The target is a restriction endonuclease, a DNA-cutting enzyme, from Bradyrhizobium; the sequence may represent just one domain.

Target sequence: MAAISGQRIATAFTSGDAAATAHAKGQALEGLLGYVFEKYPGVKLLDRNVVVANGSEEIDLVFWNDRVANGLPFLPNILLFECKNWVHPVGSDAVVYFINKVRSRHLEFGFLIAANGITGDAADLNAAHQQIHNALIADNVKIIVINRQELRGISSTQQLTALIQAKIARIILRGA

Starting nanobody: EVQLVESGGGLVQAGGSLRLSCVASGITLSTLYHAWYRQPPGNERDWVATIFRSKLFYADSVKGRFTVSRDNAKNTLYLQMNSLEPEDTATYYCWDLLDEIWGQGTLVTVSS

Folding the sequences together gives this model.
């Protein structure tokens, strides 16, 4: 277990909220995720690609995961992340776009960090949640969505692992 | 159909204690992932505590003062809050990750 700095998380969100450009907003969130996930043994950032679309910030982060016992052994070797620091929930079109990135790279998991969540209701499998459900059923692709409130509460890798495992269980048990 | 209902909030002096309850109906509280959050006036909801299966996690600001427990027979999640401070003033919410449901909230006001 490694501690995760709550101050570093808070600073990243404050800096991103205050940033004047989509690029700077993206860099703040990218830096945070690099810091957080590299706290895991065996997890290293491999690549990053900042994409600006429609005045919004989109970030592709790729981590290598050695799958060591005290790291993230239940996840595959390649972890793909996309970050949306949008004022409104991420809609179906943007979620489908991310699913296609995951699918085209032949990955079974994708992490969508959506500051204000995704559209729809997971229980009703509607809007963006319907797209996540469709990806699970059609392609065995699991899209793990983490929002700002959930990320702000993280203070250790053990806690973050619990959140990730619970999200995976929900996808399998509830379909999204 | 699925509901979480919080209770036990109120006005308390600093140093006091309260026990919040969250009663689930329409589902059995799973052992998967349940959390308490709080929303101070004018601020975002902040995480307070989580029970994940048999593991307990606490925010640094409440560690040692707050305790989460579950009573499966009563389908109830509890938050025991001791040594309350004015900064603990907030609306407290119970959350179930598996079904993504929040309760209505219960207000806790800690006076100095």
């Amino acid at each position: 277990m490694a501690a995760i700095s709550g101050q570093r998380i808070a600073t990243a969100f404050t800096s991103g909220d205050a940033a004047a450009t989509a690029h700077a907003k993206g860099q703040a969130l990218e830096g945070l995720l690099g810091y957080v996930f590299e706290k895991y043994p065996g997890v290293k950032l491999l690549d990053r690609n900042v994409v600006v679309a429609n005045g919004s910030e989109e970030i592709d982060l790729v981590f290598w995961n050695d799958r060591v016992a005290n790291g993230l052994p239940f996840l595959p070797n390649i972890l793909l992340f996309e970050c949306k620091n949008w004022v409104h929930p991420v809609g179906s079109d943007a979620v489908v776009y991310f699913i296609n990135k995951v699918r085209s790279r032949h990955l079974e998991f994708g992490f969508l960090i959506a500051a204000n969540g995704i559209t729809g209701d997971a229980a009703d499998l509607n809007a963006a949640h319907q797209q996540i459900h469709n990806a699970l059923i059609a392609d065995n692709v699991k899209i793990i969505v983490i929002n700002r409130q959930e990320l702000r509460g993280i203070s250790s890798t053990q806690q973050l692992t619990a959140l990730i495992q619970a999200k995976i269980a929900r996808i399998i048990l509830r379909g999204a | 159909e699925v509901q979480l209902v919080e209770s036990g909030g109120g006005l308390v002096q600093a140093g006091g204690s309260l026990r919040l309850s969250c009663v689930a109906s329409g589902i059995t509280l799973s052992t998967l992932y349940h959390a308490w959050y709080r929303q101070p006036p004018g601020n975002e909801r902040d995480w307070v505590a989580t029970i994940f299966r048999s593991k307990l996690f606490y925010a640094d600001s409440v560690k040692g003062r707050f305790t989460v427990s579950r009573d499966n027979a009563k389908n109830t999640l509890y938050l025991q809050m001791n040594s309350l401070e004015p900064e603990d003033t907030a609306t407290y919410y119970c959350w179930d990750l598996l079904d993504e449901i929040w309760g209505q909230g219960t207000l806790v006001t800690v006076s100095s």

The site is a mostly helical stretch from Gln149 to Arg174, with small and nonpolar residues (Ala162, Leu163, Ala166) lying between glutamines (Gln158, Gln159) and positive charges (Lys167, Arg170, Arg174). Every structure and outcome here comes from prediction, with no binding measured.

Each candidate changes the nanobody and is compared with the baseline, the best design so far. Numbering is sequential along each chain, rather than following an antibody scheme.

## Candidate 1

What happens with tyrosine 33 to leucine, leucine 98 to phenylalanine and aspartate 99 to asparagine? Tyr33 covers target Ala162, Leu163 and Ala166; Leu98 meets target Arg170, Leu173 and Arg174; Asp99 forms a salt bridge with that last arginine.

Prediction: The candidate comes out far behind, with no reliable pose. Losing an aromatic ring and a charge together may be the cause.

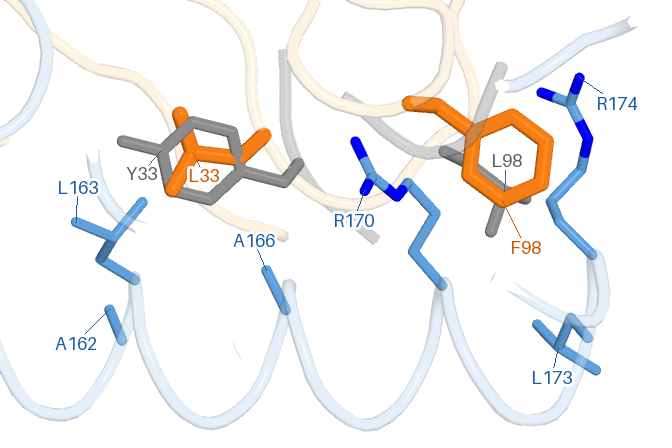
Leucine 98 to phenylalanine and tyrosine 33 to leucine near target Ala162, Ala166 and Arg170, with old side chains gray, new ones orange and target residues blue. Dashes in these pictures mark polar contacts in a single prediction; some don't hold up in repeat predictions, and the text doesn't count them.

## Candidate 2

How about tyrosine 33 to histidine, phenylalanine 52 to lysine and phenylalanine 57 to leucine? All three rings touch target Ala162, and Phe57 also reaches target Gln158 and Gln159.

Prediction: Binding is predicted to weaken sharply, and the nanobody's placement becomes uncertain. The alanine patch probably suits nonpolar rings better than a charged lysine.

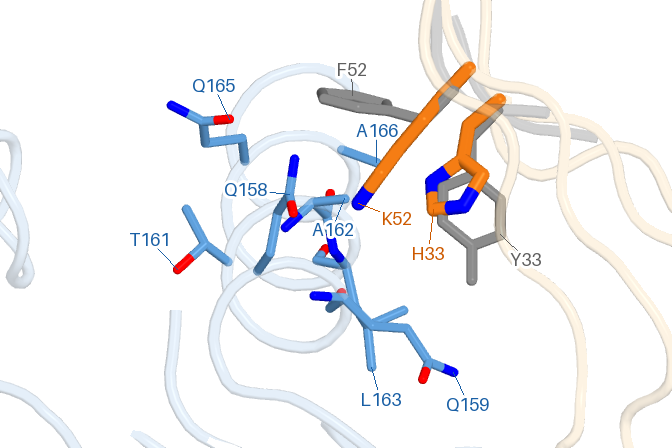
Phenylalanine 52 to lysine and tyrosine 33 to histidine, overlaid on the baseline pose by target Ala162 and Ala166.

## Candidate 3

What follows from leucine 97 to isoleucine and aspartate 99 to tyrosine? Leu97 rests against target Ala166, Lys167 and Arg170, while Asp99 pairs with target Arg174.

Prediction: This is a poorer predicted binder. Ile97 no longer reaches target Arg170, and Tyr99 touches target Arg174 without offering an opposite charge. Either loss could matter.

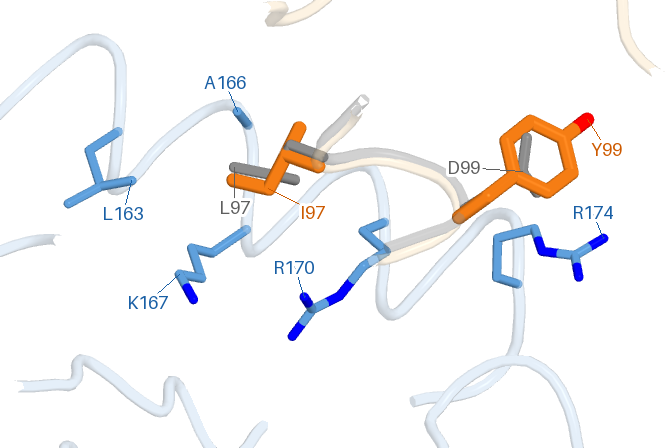
Leucine 97 to isoleucine and aspartate 99 to tyrosine near target Lys167, Arg170 and Arg174.

## Candidate 4

What about phenylalanine 57 to histidine and leucine 97 to tyrosine? Phe57 lies on target Gln158, Gln159 and Ala162, and Leu97 on target Ala166, Lys167 and Arg170.

Prediction: The pair is strongly deleterious in the model, leaving no dependable pose. Tyrosine may be too bulky for leucine's place.

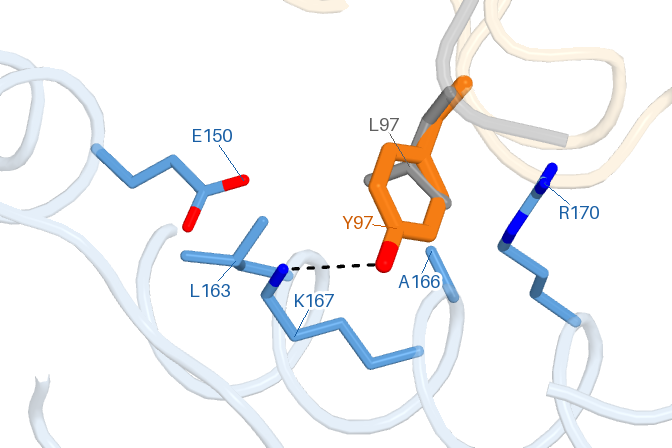
Leucine 97 to tyrosine near target Leu163, Ala166 and Lys167.

## Candidate 5

How do tyrosine 33 to asparagine, phenylalanine 57 to tryptophan and glutamate 100 to tyrosine fare? The two original rings share target Ala162, while Glu100 touches target Ala122 and forms a salt bridge with Arg170.

Prediction: The modelled interface deteriorates badly. Trp57 preserves its position's contacts, but Asn33 only grazes the helix. Tyr100 gives up the salt bridge and hydrogen bonds to target Lys167, apparently too little compensation.

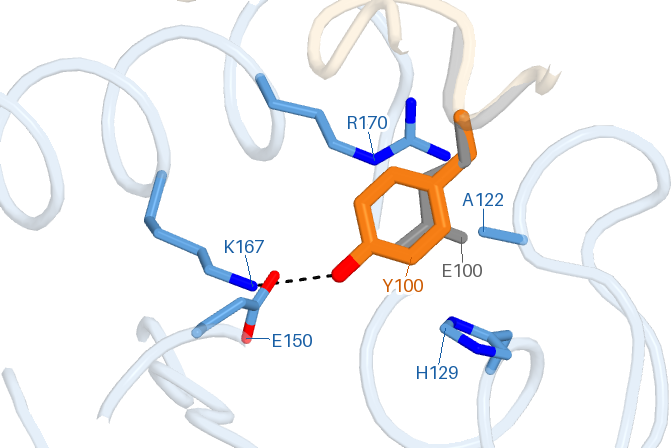
Glutamate 100 to tyrosine near target Ala122, Lys167 and Arg170.

## Candidate 6

What do leucine 32 to methionine and leucine 98 to phenylalanine do? Leu32 touches target Ala166 and Ala169; Leu98 touches target Arg170, Leu173 and Arg174.

Prediction: The change is predicted to be roughly neutral, so the baseline stays. Met32 has no stable contact, Phe98 trades target Leu173 for Ala169, and nanobody Trp95 picks up target Glu150. Phe98 alone seems unlikely to explain candidate 1.

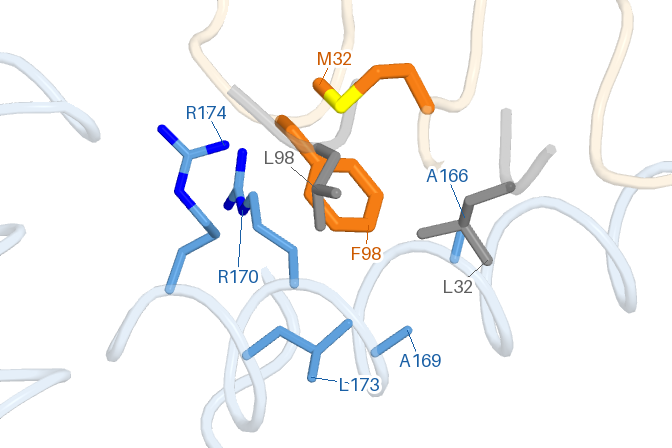
Leucine 98 to phenylalanine and leucine 32 to methionine near target Ala169, Arg170 and Leu173.

## Candidate 7

What comes of phenylalanine 52 to histidine and lysine 55 to glutamine? Phe52 covers target Ala162 and Ala166, and Lys55 brushes target Gln158.

Prediction: The candidate comes out ahead and becomes the baseline. His52 keeps only target Ala162, and Gln55 remains peripheral. Elsewhere, nanobody Tyr33 gains a hydrogen bond to target Gln159 and nanobody Trp47 meets target Ser155, so the benefit may be indirect.

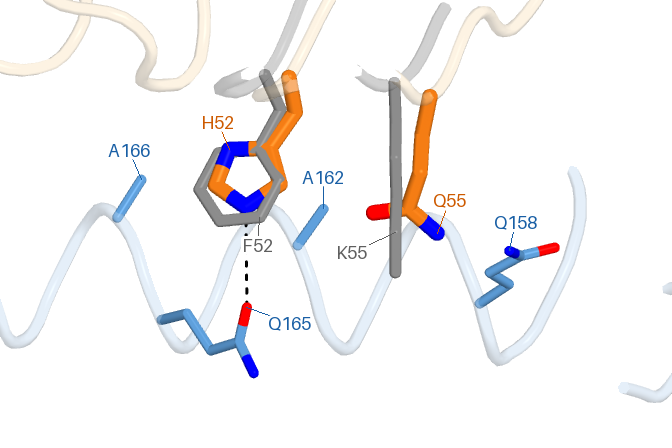
Phenylalanine 52 to histidine and lysine 55 to glutamine near target Gln158, Ala162 and Ala166.

## Candidate 8

What about threonine 50 to glutamine with phenylalanine 57 to isoleucine? Thr50 skims target Gln159, while Phe57 spans target Gln158, Gln159 and Ala162.

Prediction: This is a much poorer predicted binder. Gln50 makes only glancing contact, and Ile57 misses target Ala162. Both new contacts from candidate 7 disappear, which may explain the drop.

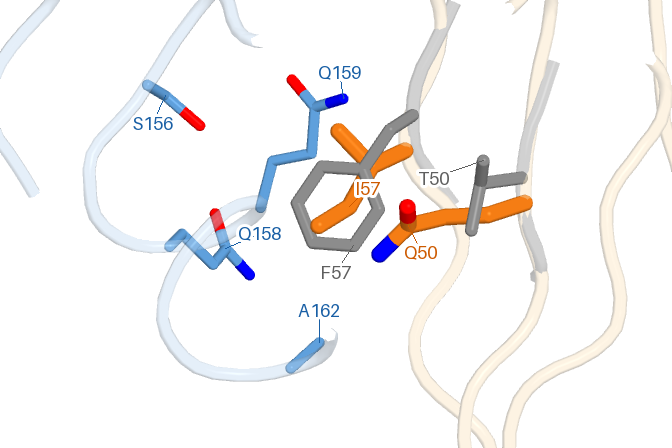
Phenylalanine 57 to isoleucine and threonine 50 to glutamine near target Gln158, Gln159 and Ala162.

## Candidate 9

What happens with aspartate 99 to glutamine and glutamate 100 to asparagine? These acids pair with target Arg174 and Arg170, respectively.

Prediction: Binding is predicted to weaken greatly, and no trustworthy pose emerges. Neutral amides can hydrogen bond but cannot balance arginine's charge, a likely reason.

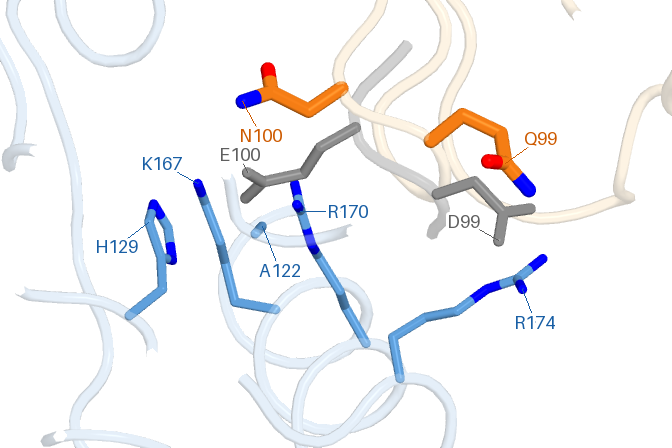
Glutamate 100 to asparagine and aspartate 99 to glutamine near target Arg170 and Arg174.

## Candidate 10

How about threonine 31 to isoleucine and glutamate 100 to aspartate? Thr31 has no lasting contact; Glu100 touches target Ala122 and pairs with Arg170.

Prediction: The modelled interface improves, and both substitutions carry forward. Asp100 leaves target Ala122 but keeps the salt bridge, while a backbone hydrogen bond to target Arg170 shifts from nanobody Leu98 to Leu97. Ile31 stays clear of the target. The shorter acid may fit better, though its effect is not isolated.

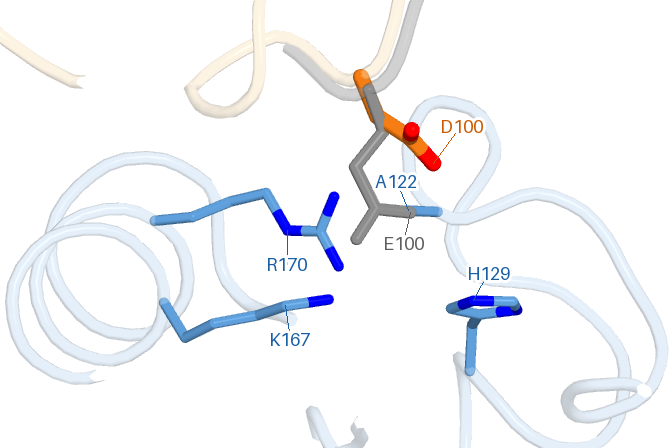
Glutamate 100 to aspartate near target Ala122, Lys167 and Arg170.

## Candidate 11

What follows from tyrosine 33 to tryptophan and threonine 50 to valine? Tyr33 covers the target's alanine patch and hydrogen bonds to its Gln159, which Thr50 lightly touches.

Prediction: The candidate falls far behind, without a settled pose. Both substitutions remove a hydroxyl near the target glutamine, and tryptophan may also crowd the helix.

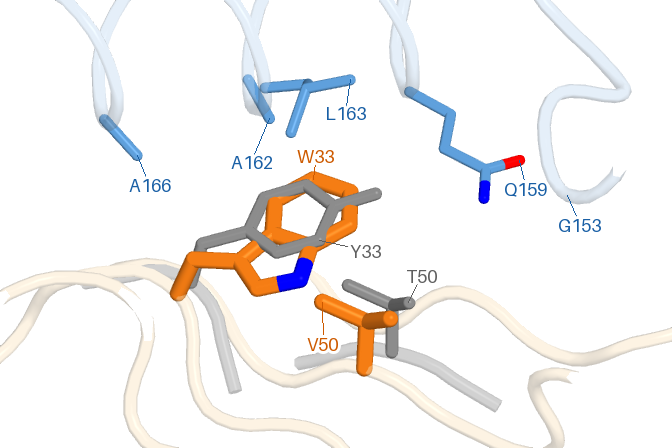
Tyrosine 33 to tryptophan and threonine 50 to valine near target Gln159, Ala162 and Leu163.

## Candidate 12

What do histidine 52 to tyrosine, arginine 53 to phenylalanine and phenylalanine 57 to alanine do? His52 touches target Ala162, Arg53 has no regular partner, and Phe57 covers target Gln158, Gln159 and Ala162.

Prediction: The trio is predicted to be beneficial and becomes the baseline. Tyr52 takes over the surface Phe57 covered, plausibly using room that alanine frees. Ala57 makes only faint contact and Phe53 nothing steady, while nanobody Leu97 gains target Leu163.

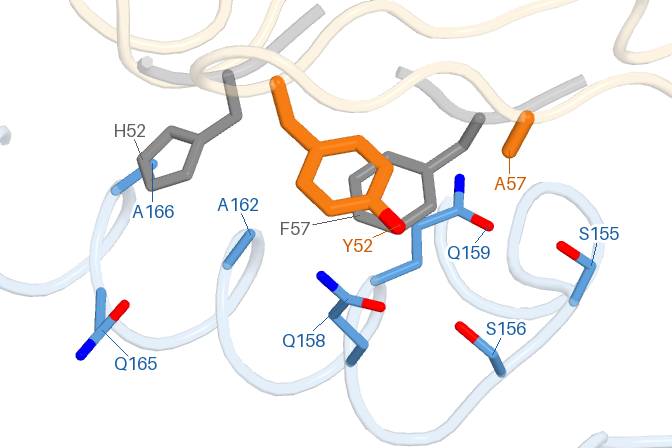
Histidine 52 to tyrosine and phenylalanine 57 to alanine near target Gln158, Gln159 and Ala162.

## Candidate 13

How do leucine 32 to valine, alanine 57 to valine and leucine 98 to tyrosine fare? Leu32 touches target Ala166, Ala57 grazes target Ser155 and Gln159, and Leu98 lies along target Ala169, Arg170 and Arg174.

Prediction: The modelled interface deteriorates markedly. The new side chains keep the same neighbours, so their contacts explain little. Hydrogen bonds to target Arg170 rearrange, and nanobody Thr50 loses one to target Gln159, perhaps because Val57 crowds it.

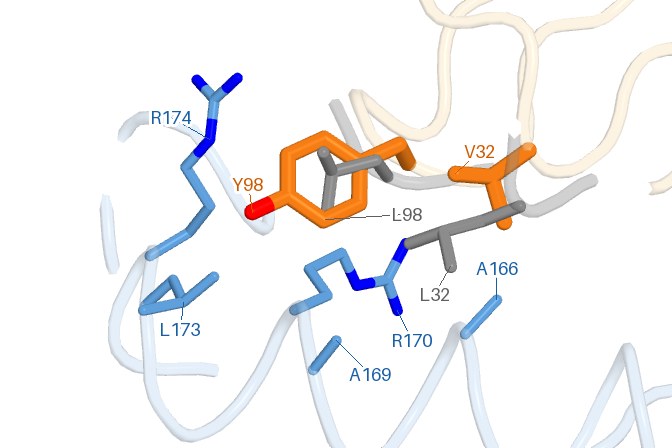
Leucine 98 to tyrosine and leucine 32 to valine near target Ala166, Ala169 and Arg170.

## Candidate 14

What about tyrosine 33 to arginine and leucine 97 to serine? Both original residues touch target Leu163, and Tyr33 hydrogen bonds to target Gln159.

Prediction: The pair is predicted to be highly deleterious, with the docking left unresolved. A charge and a small polar group are probably poor partners for the target's leucine.

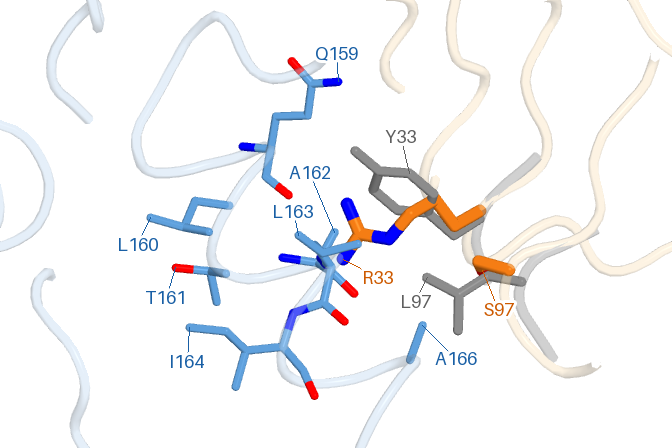
Tyrosine 33 to arginine and leucine 97 to serine, overlaid on the baseline pose by target Gln159, Leu163 and Ala166.

## Candidate 15

What comes of tyrosine 52 to serine and aspartate 99 to lysine? Tyr52 spans target Gln158, Gln159 and Ala162; Asp99 pairs with target Arg174.

Prediction: Binding is predicted to weaken substantially. Ser52 scarcely reaches target Ala162, and Lys99 brings a positive charge close to target Arg174, probably replacing attraction with repulsion.

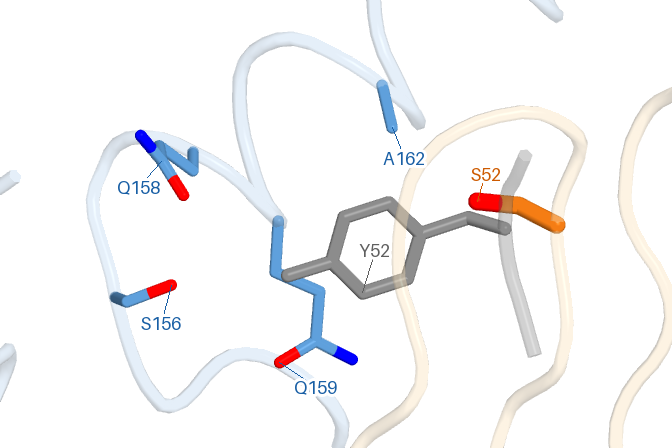
Tyrosine 52 to serine near target Gln158, Gln159 and Ala162.

## Candidate 16

What happens when tyrosine 52 to serine accompanies glutamine 55 to histidine? Both original residues touch target Gln158, with Tyr52 extending to Gln159 and Ala162.

Prediction: The candidate comes out far behind, although His55 reaches both target glutamines. As in candidate 15, nanobody Tyr33 loses target Gln159 and nanobody Leu97 loses target Leu163. The repetition suggests that Tyr52 supports the wider interface.

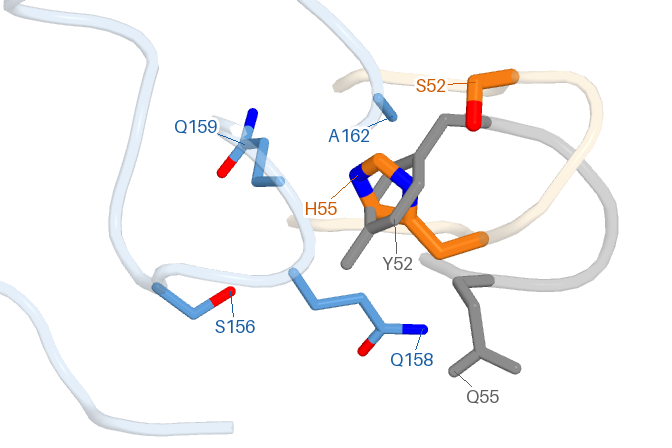
Tyrosine 52 to serine and glutamine 55 to histidine near target Gln158, Gln159 and Ala162.

## What the target wants

Candidate 12 is the best design, a far better predicted binder than the start, with a confidently modelled interface. It carries Ile31, Tyr52, Phe53, Gln55, Ala57 and Asp100.

Final nanobody: EVQLVESGGGLVQAGGSLRLSCVASGITLSILYHAWYRQPPGNERDWVATIYFSQLAYADSVKGRFTVSRDNAKNTLYLQMNSLEPEDTATYYCWDLLDDIWGQGTLVTVSS

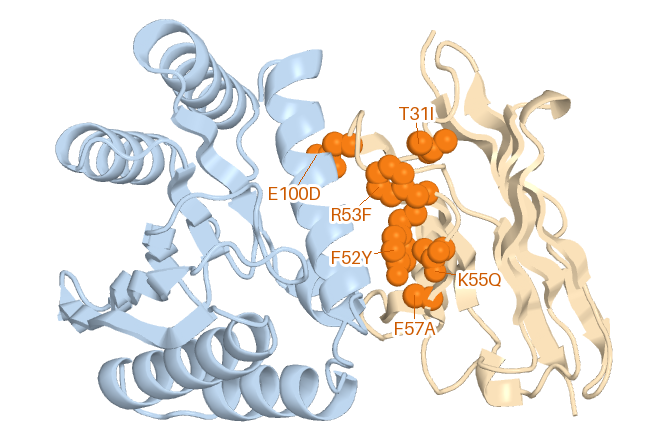
The final complex, with the target pale blue, the nanobody pale orange and side chains that differ from the start as orange spheres.

Substitutions always came in groups, so individual preferences are inferences. Around target Gln159 and Ala162, the predictions favor tyrosines at nanobody positions 33 and 52, with a small residue at 57 to accompany Tyr52. Nanobody Tyr33 and Thr50 supply hydrogen bonds to the target glutamine.

Along target Leu163, Ala166 and Lys167, they favor leucine at nanobody position 97, while position 98 appears to accept leucine or phenylalanine. Facing target Arg170 and Arg174, they favor aspartates at nanobody positions 99 and 100.

The predictions argue against replacing the nanobody's Tyr33 or Leu97, shrinking its Tyr52 to serine, neutralizing its acidic pair, or placing a positive charge beside target Arg174.